A helical minibinder for a Rotaria 3CxxC-type domain-containing protein

The site on this Rotaria 3CxxC-type domain-containing protein poses a problem of mixed chemistry. Nonpolar side chains on its helices lie close to arginines from neighbouring helices, strands and loops, so a binder has to cover greasy surface without burying charges unpaired. The starting binder has 94 residues and meets the site with its first and third helices. All structures and binding effects here are computed, with nothing measured, and they may be mistaken.

Target sequence: MSFQSFKSTFDEILRQNPLPKKNTWKLQQLANMGYRSNQDWFEVLYRTRASYQCNHRHRWESSWSMILFLVRLDAKQGFGRVRMKRFGQRCNLCKDDDEYHLGFWSPDEVWFTVQRLLLHILLRCYEKRPDCDSIMKQYIIPINEVPQGRSDSGPHQRHCCEACANDRCQETFNKLTKKK

Starting binder sequence: MSEAEKLKEVLTKLMKIYYKRQVKYYKKRLKKLNKKNDKKKKKKFKKILKKMFKEFKKIFKKLKKSNSKDDLYKYFDEFLNAIDDYQDKLIKVF

The predicted pose of the binder on its target:
Amino acid sequence: MSFQSFKSTFDEILRQNPLPKKNTWKLQQLANMGYRSNQDWFEVLYRTRASYQCNHRHRWESSWSMILFLVRLDAKQGFGRVRMKRFGQRCNLCKDDDEYHLGFWSPDEVWFTVQRLLLHILLRCYEKRPDCDSIMKQYIIPINEVPQGRSDSGPHQRHCCEACANDRCQETFNKLTKKK
Amino acid sequence: MSEAEKLKEVLTKLMKIYYKRQVKYYKKRLKKLNKKNDKKKKKKFKKILKKMFKEFKKIFKKLKKSNSKDDLYKYFDEFLNAIDDYQDKLIKVF
Repeated sequence: MSFQSFKSTFDEILRQNPLPKKNTWKLQQLANMGYRSNQDWFEVLYRTRASYQCNHRHRWESSWSMILFLVRLDAKQGFGRVRMKRFGQRCNLCKDDDEYHLGFWSPDEVWFTVQRLLLHILLRCYEKRPDCDSIMKQYIIPINEVPQGRSDSGPHQRHCCEACANDRCQETFNKLTKKK
Repeated sequence: MSEAEKLKEVLTKLMKIYYKRQVKYYKKRLKKLNKKNDKKKKKKFKKILKKMFKEFKKIFKKLKKSNSKDDLYKYFDEFLNAIDDYQDKLIKVF
């Protein structure tokens, strides 16, 4: 459900607002964590908002729901690829729970996340861009559309965070992007 | 003009536009608090705003000093995340 929501949203926004040169873009799940960073791919790491449920029906909301996108444009073939990894979270209430549960993203959060992704693709893959007012209208989240109400889970709980276990939390992201 | 300088110019313009929209939005919210004459909420709201604008200024300064595309993208993301964080805090005042 949630990956298909991202894919459907990605495809629809691109259909309505194509990127330059009519390049074809495809969103895929990141099948394995065995990828190797190289100069052909760049990383985009977003802190999002998602809800979670463990196997004992404890529920929580988080504003530290990390999503990694790997992006590459093959300019010669006019073909762009995005590979997506949604990081999970452990339940803070379960004893001995070592499972990273996958989150549930609302349609609004999916939409906001995809818009930010496409903004990065536009900025990093293409030299010719729409003017700034057009970019703001299309890709920058208006303040009135951000949902209110976060789980008061408080500070980032690193021991529950799969992204931290993979050095992909917001605090460590800069070290990985510096290699580019 | 280098590609990094072109990118800095675009990102600076985007951040300034979004900054102006944020200022306008929060001025409207502050007017609501003035009408309700809630001194405690008004003081809390203004305190959070002061911290928010201080952080925005720091991020703008980092962006202006940046010489690499990677750093420019990093500080642009810091700006977007800061907007999101402070919007949550400011909305909770109400």

1. With Y25->N and Y73->F, the binder is predicted to bind much better, and this variant becomes the running best. On helix 3, Y73 hydrogen bonds to the backbone of target L123 and lies against R124. Phenylalanine gives up that bond but covers target H120, L123 and R124, suggesting that a plain aromatic ring suffices. On helix 1, N25 leaves target I143 and just grazes N144. Either mutation could account for the gain.

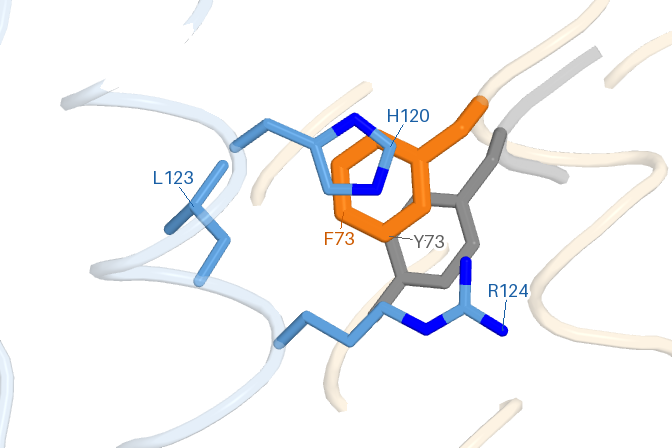
Y73->F beside target H120, L123 and R124, with the old side chain gray, the new one orange and target residues blue. The close-ups each come from a single predicted structure, whose polar contacts are dashed; the discussion ignores those that don't recur across predictions.

2. L14->I, N25->S and R29->I, all on helix 1, give a variant predicted to bind worse. Leucine 14 spans target C132, I135 and M136, whereas isoleucine, branching nearer the backbone, misses C132. Binder S25 makes only glancing contact, and I29 loses the arginine's hydrogen bond to the target N144 backbone.

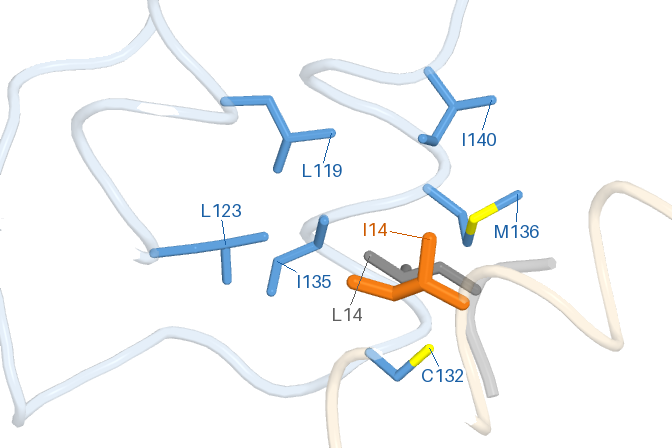
L14->I with target C132, I135 and M136.

3. The variant carrying R21->L, N81->P and D85->E is predicted to bind far worse. The pose shifts, and binder L21 scarcely reaches target M136, where arginine packed. E85 keeps the salt bridge to target R47. Proline 81 loses the hydrogen bond to target R116 and, lacking a backbone NH, probably strains helix 3.

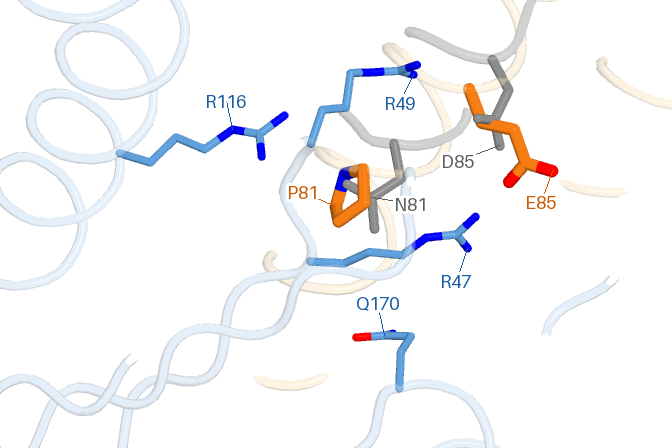
N81->P and D85->E near target R47, R49 and R116.

4. For L11->I, Y18->I and L80->D, the prediction is much worse binding. Position 11 stays marginal to target L123, while binder I18 loses the tyrosine's packing on target M136 and I140. D80 forms a salt bridge with target R116, but binder D77 loses its own as the pose moves. Replacing a helix 3 leucine with a charge may cost more than this exchange returns.

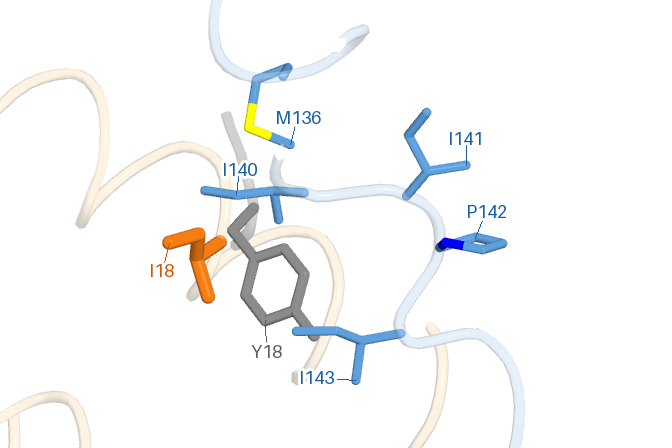
Y18->I with target M136, I140 and I143.

5. Combining L7->A, I17->F and N81->R leaves the binder predicted to bind far worse. On helix 1, A7 no longer reaches target L123, although F17 adds target I140 to its contact with M136. Binder R81 trades the hydrogen bond to target R116 for packing on R47, bringing positive charge into an already positive region. The pose also shifts.

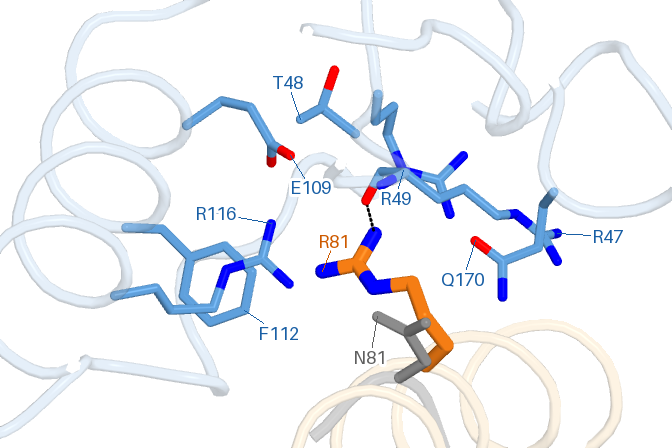
N81->R among target R47, R49 and R116.

6. L14->I together with N81->E is predicted to bind worse. In an altered pose, binder I14 touches target L119, L123 and I135 but leaves C132 and M136. E81 has a suitable charge for target R116, yet loses that contact and only brushes Q170. Complementary charge seems to need the right geometry too.

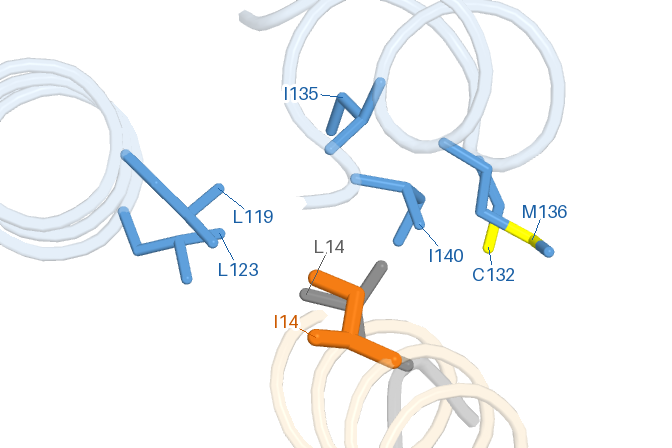
L14->I with target L119, L123, C132, I135 and M136.

7. With L14->P and I17->K, predicted binding is far worse. Binder K17 exchanges packing on target M136 for a salt bridge to D133, and the pose moves. P14 still meets target C132 and M136 but loses I135. A proline within helix 1 is the likelier liability.

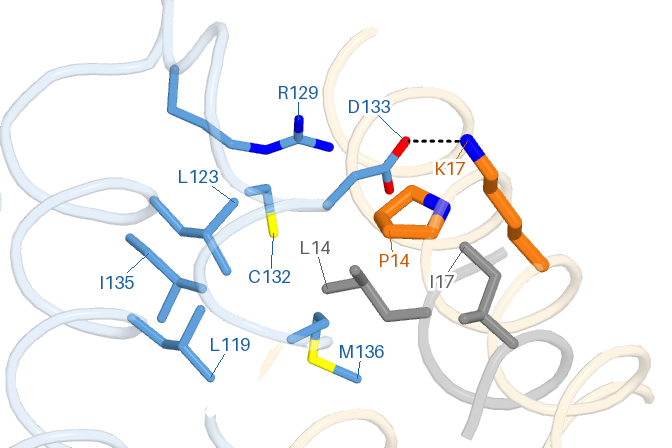
L14->P and I17->K near target C132, D133, I135 and M136.

8. I17->K, E55->K and K92->R yield a variant predicted to bind better, which becomes the running best. K17 again pairs with target D133, supporting the suspicion that proline was the trouble in variant 7. As the pose adjusts, binder Y18 hydrogen bonds to D133 and L11 settles on target L123, while binder D70 loses its salt bridge to R124. K55, on helix 2, has no steady target contact, and R92, near the end of helix 3, skims the target's R150 to D152 loop. The new salt bridge is a plausible contributor, though it is not isolated.

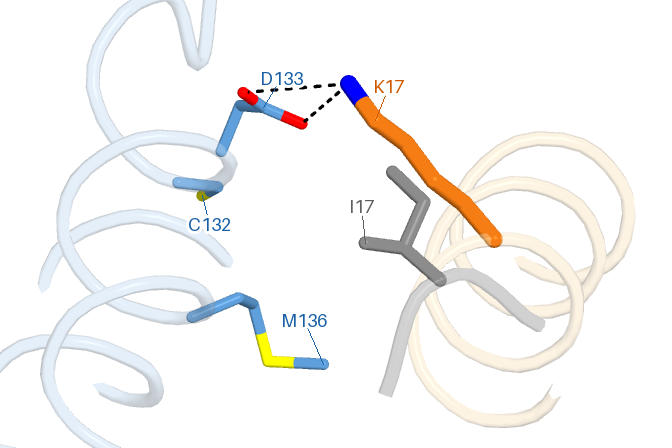
I17->K with target C132, D133 and M136.

9. After K32->L and N81->R, the binder is predicted to bind much worse. Position 32, on helix 1, stays clear of the target. Binder R81 again forfeits the hydrogen bond to target R116, now just grazing T172, and the shifted pose undoes the L11 packing and Y18 hydrogen bonds gained in variant 8. Repulsion from target arginines would fit both R81 variants.

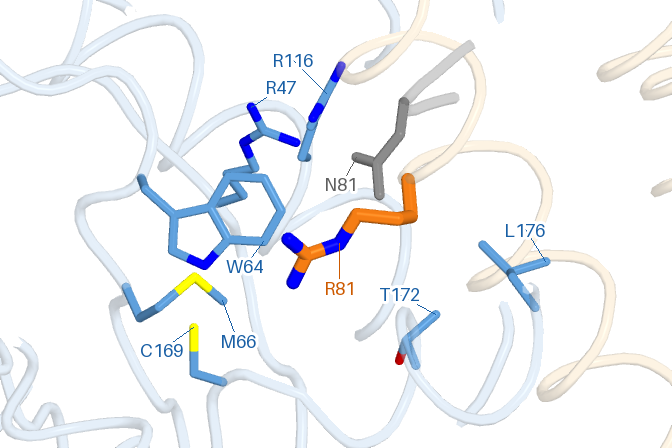
N81->R near target R47, R116 and T172.

10. The pair Y18->G and L80->M is predicted to bind better and is carried forward as the running best. Glycine surrenders the tyrosine's hydrogen bonds to target D133 and its broad packing. Flexible M80 keeps the leucine's contacts with target R116 and Y139 and adds M136. Binder R21, F76 and F79 gain packing on target I140, H120 and M136, respectively. Removing the bulky ring may let the helices seat differently, although methionine could equally be responsible.

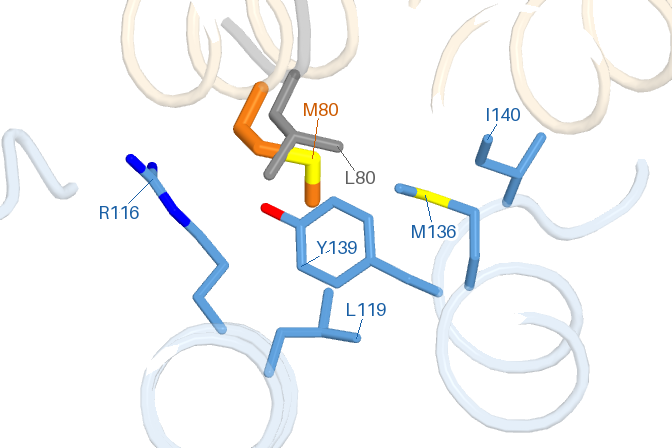
L80->M with target R116, M136 and Y139.

11. L11->H and I83->K produce a variant predicted to bind far worse. No reliable pose emerges, so the new contacts are unknown. Binder L11 had rested on target L123, and I83, on helix 3, on target Y139 and I140. Polar or charged groups are probably costly to bury there.

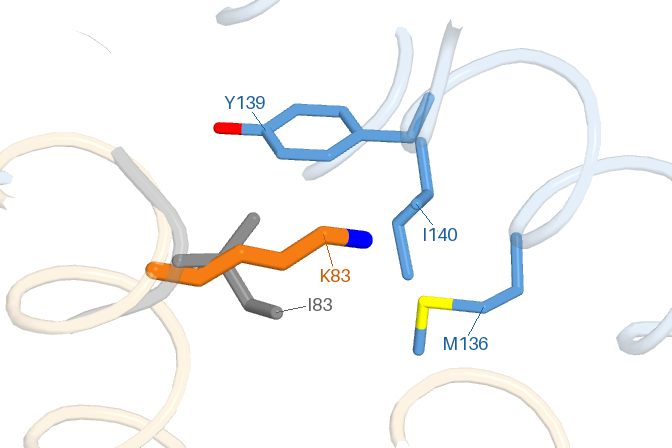
I83->K near target M136, Y139 and I140, with the variant laid onto the earlier design's pose.

12. With L14->M, N81->G and I83->L, the prediction is worse binding. Binder M14 holds target C132 and M136 but loses D133, and L83 keeps target I140 but loses Y139. Glycine 81 removes hydrogen bonds to target R116 and Q170, and the salt bridge from binder D77 to R116 also goes. Several modest losses may add up.

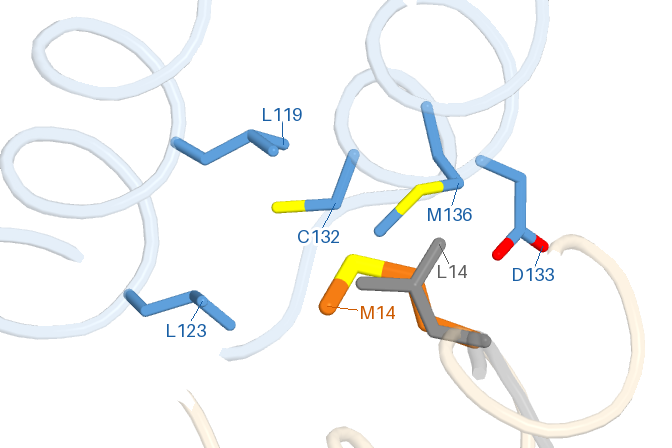
L14->M with target C132, D133 and M136.

13. R21->E and D84->S are predicted to bind about as well as the running best, which stays. Binder E21 still packs on target K137 and I140, without the like charge beside K137. S84 keeps a hydrogen bond to target Y139 but drops salt bridges to R49, R116 and R150, while binder D88 picks up R150. The effects may cancel, or those bridges may matter less than they appear to.

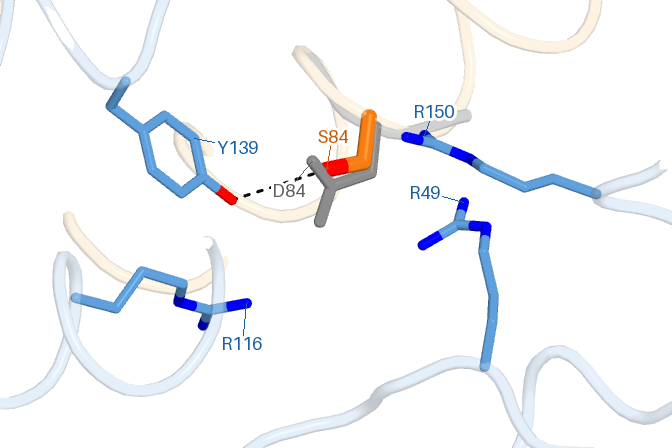
D84->S with target R49, R116, Y139 and R150.

14. A variant with L14->F, R21->L and D88->E is predicted to bind far worse. Binder F14 reaches target L119 at the expense of D133, L21 leaves target K137, and E88 keeps its salt bridge to target R49 but stops packing on R150. Binder F73, F79 and I83 each lose some packing, perhaps because the larger ring at 14 displaces helix 3.

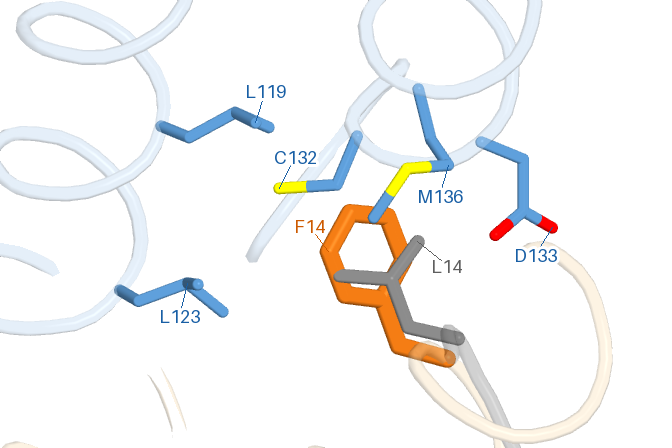
L14->F with target L119, C132, D133 and M136.

15. M80->F with N81->D leaves predicted binding essentially unchanged, and neither is kept. Binder F80 retains the methionine's contacts and adds target L119. D81 replaces hydrogen bonds to target R116 and Q170 with a salt bridge to R116. The added packing brings no evident net gain, but the site appears to accept a larger hydrophobe at 80 and a short acid at 81.

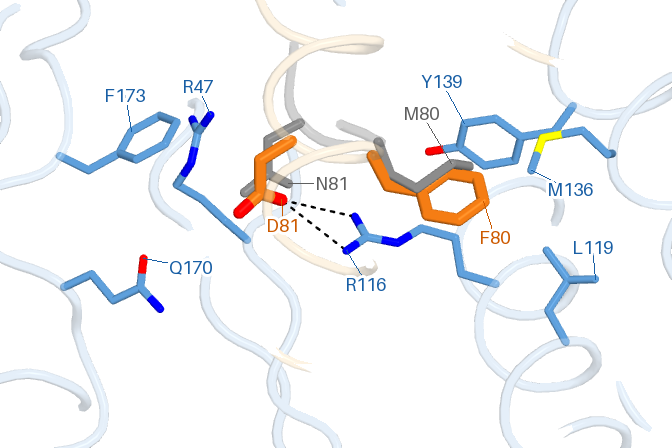
M80->F and N81->D with target R116, L119, M136, Y139 and Q170.

16. F79->Y and I83->G, both on helix 3, are predicted to make binding much worse. Binder Y79 only grazes target M136, where phenylalanine packed, and G83 abandons target Y139 and I140. Binder L14 also loses M136. A hydroxyl in nonpolar surroundings and a gap at 83 could both contribute.

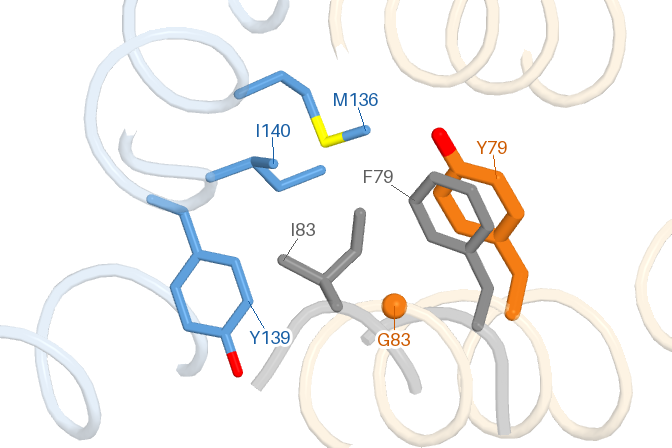
I83->G and F79->Y with target M136, Y139 and I140.

The best design overall is variant 10, which carries I17->K, Y18->G, Y25->N, E55->K, Y73->F, L80->M and K92->R. It is predicted to bind far better than the start, with a confidently modelled interface.

Final binder sequence: MSEAEKLKEVLTKLMKKGYKRQVKNYKKRLKKLNKKNDKKKKKKFKKILKKMFKKFKKIFKKLKKSNSKDDLFKYFDEFMNAIDDYQDKLIRVF

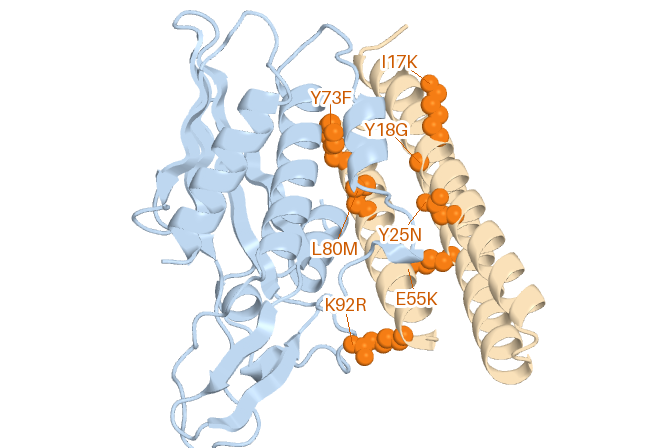
The whole final complex, with the target pale blue, the binder pale orange and side chains that differ from the start as orange spheres.

The predictions favor a nonpolar core, with binder L11, F73 and F76 around target L123, and L14, F79, M80 and I83 across target M136, Y139 and I140. Every variant replacing L14 or I83 fares worse, though always alongside other mutations. Position 80 takes leucine, methionine or phenylalanine, and 18 can do without its ring.

Around that core, they favor binder K17 opposite target D133, a short hydrogen-bond acceptor such as asparagine or aspartate at 81 facing target R116, and acids at 77, 85 and 88 toward target R116, R47 and R49. The acid at 84 seems more negotiable, at least alongside E21. They argue against proline within either contacting helix, arginine at 81, leucine at 21, and charges or gaps at 80 and 83 in the core.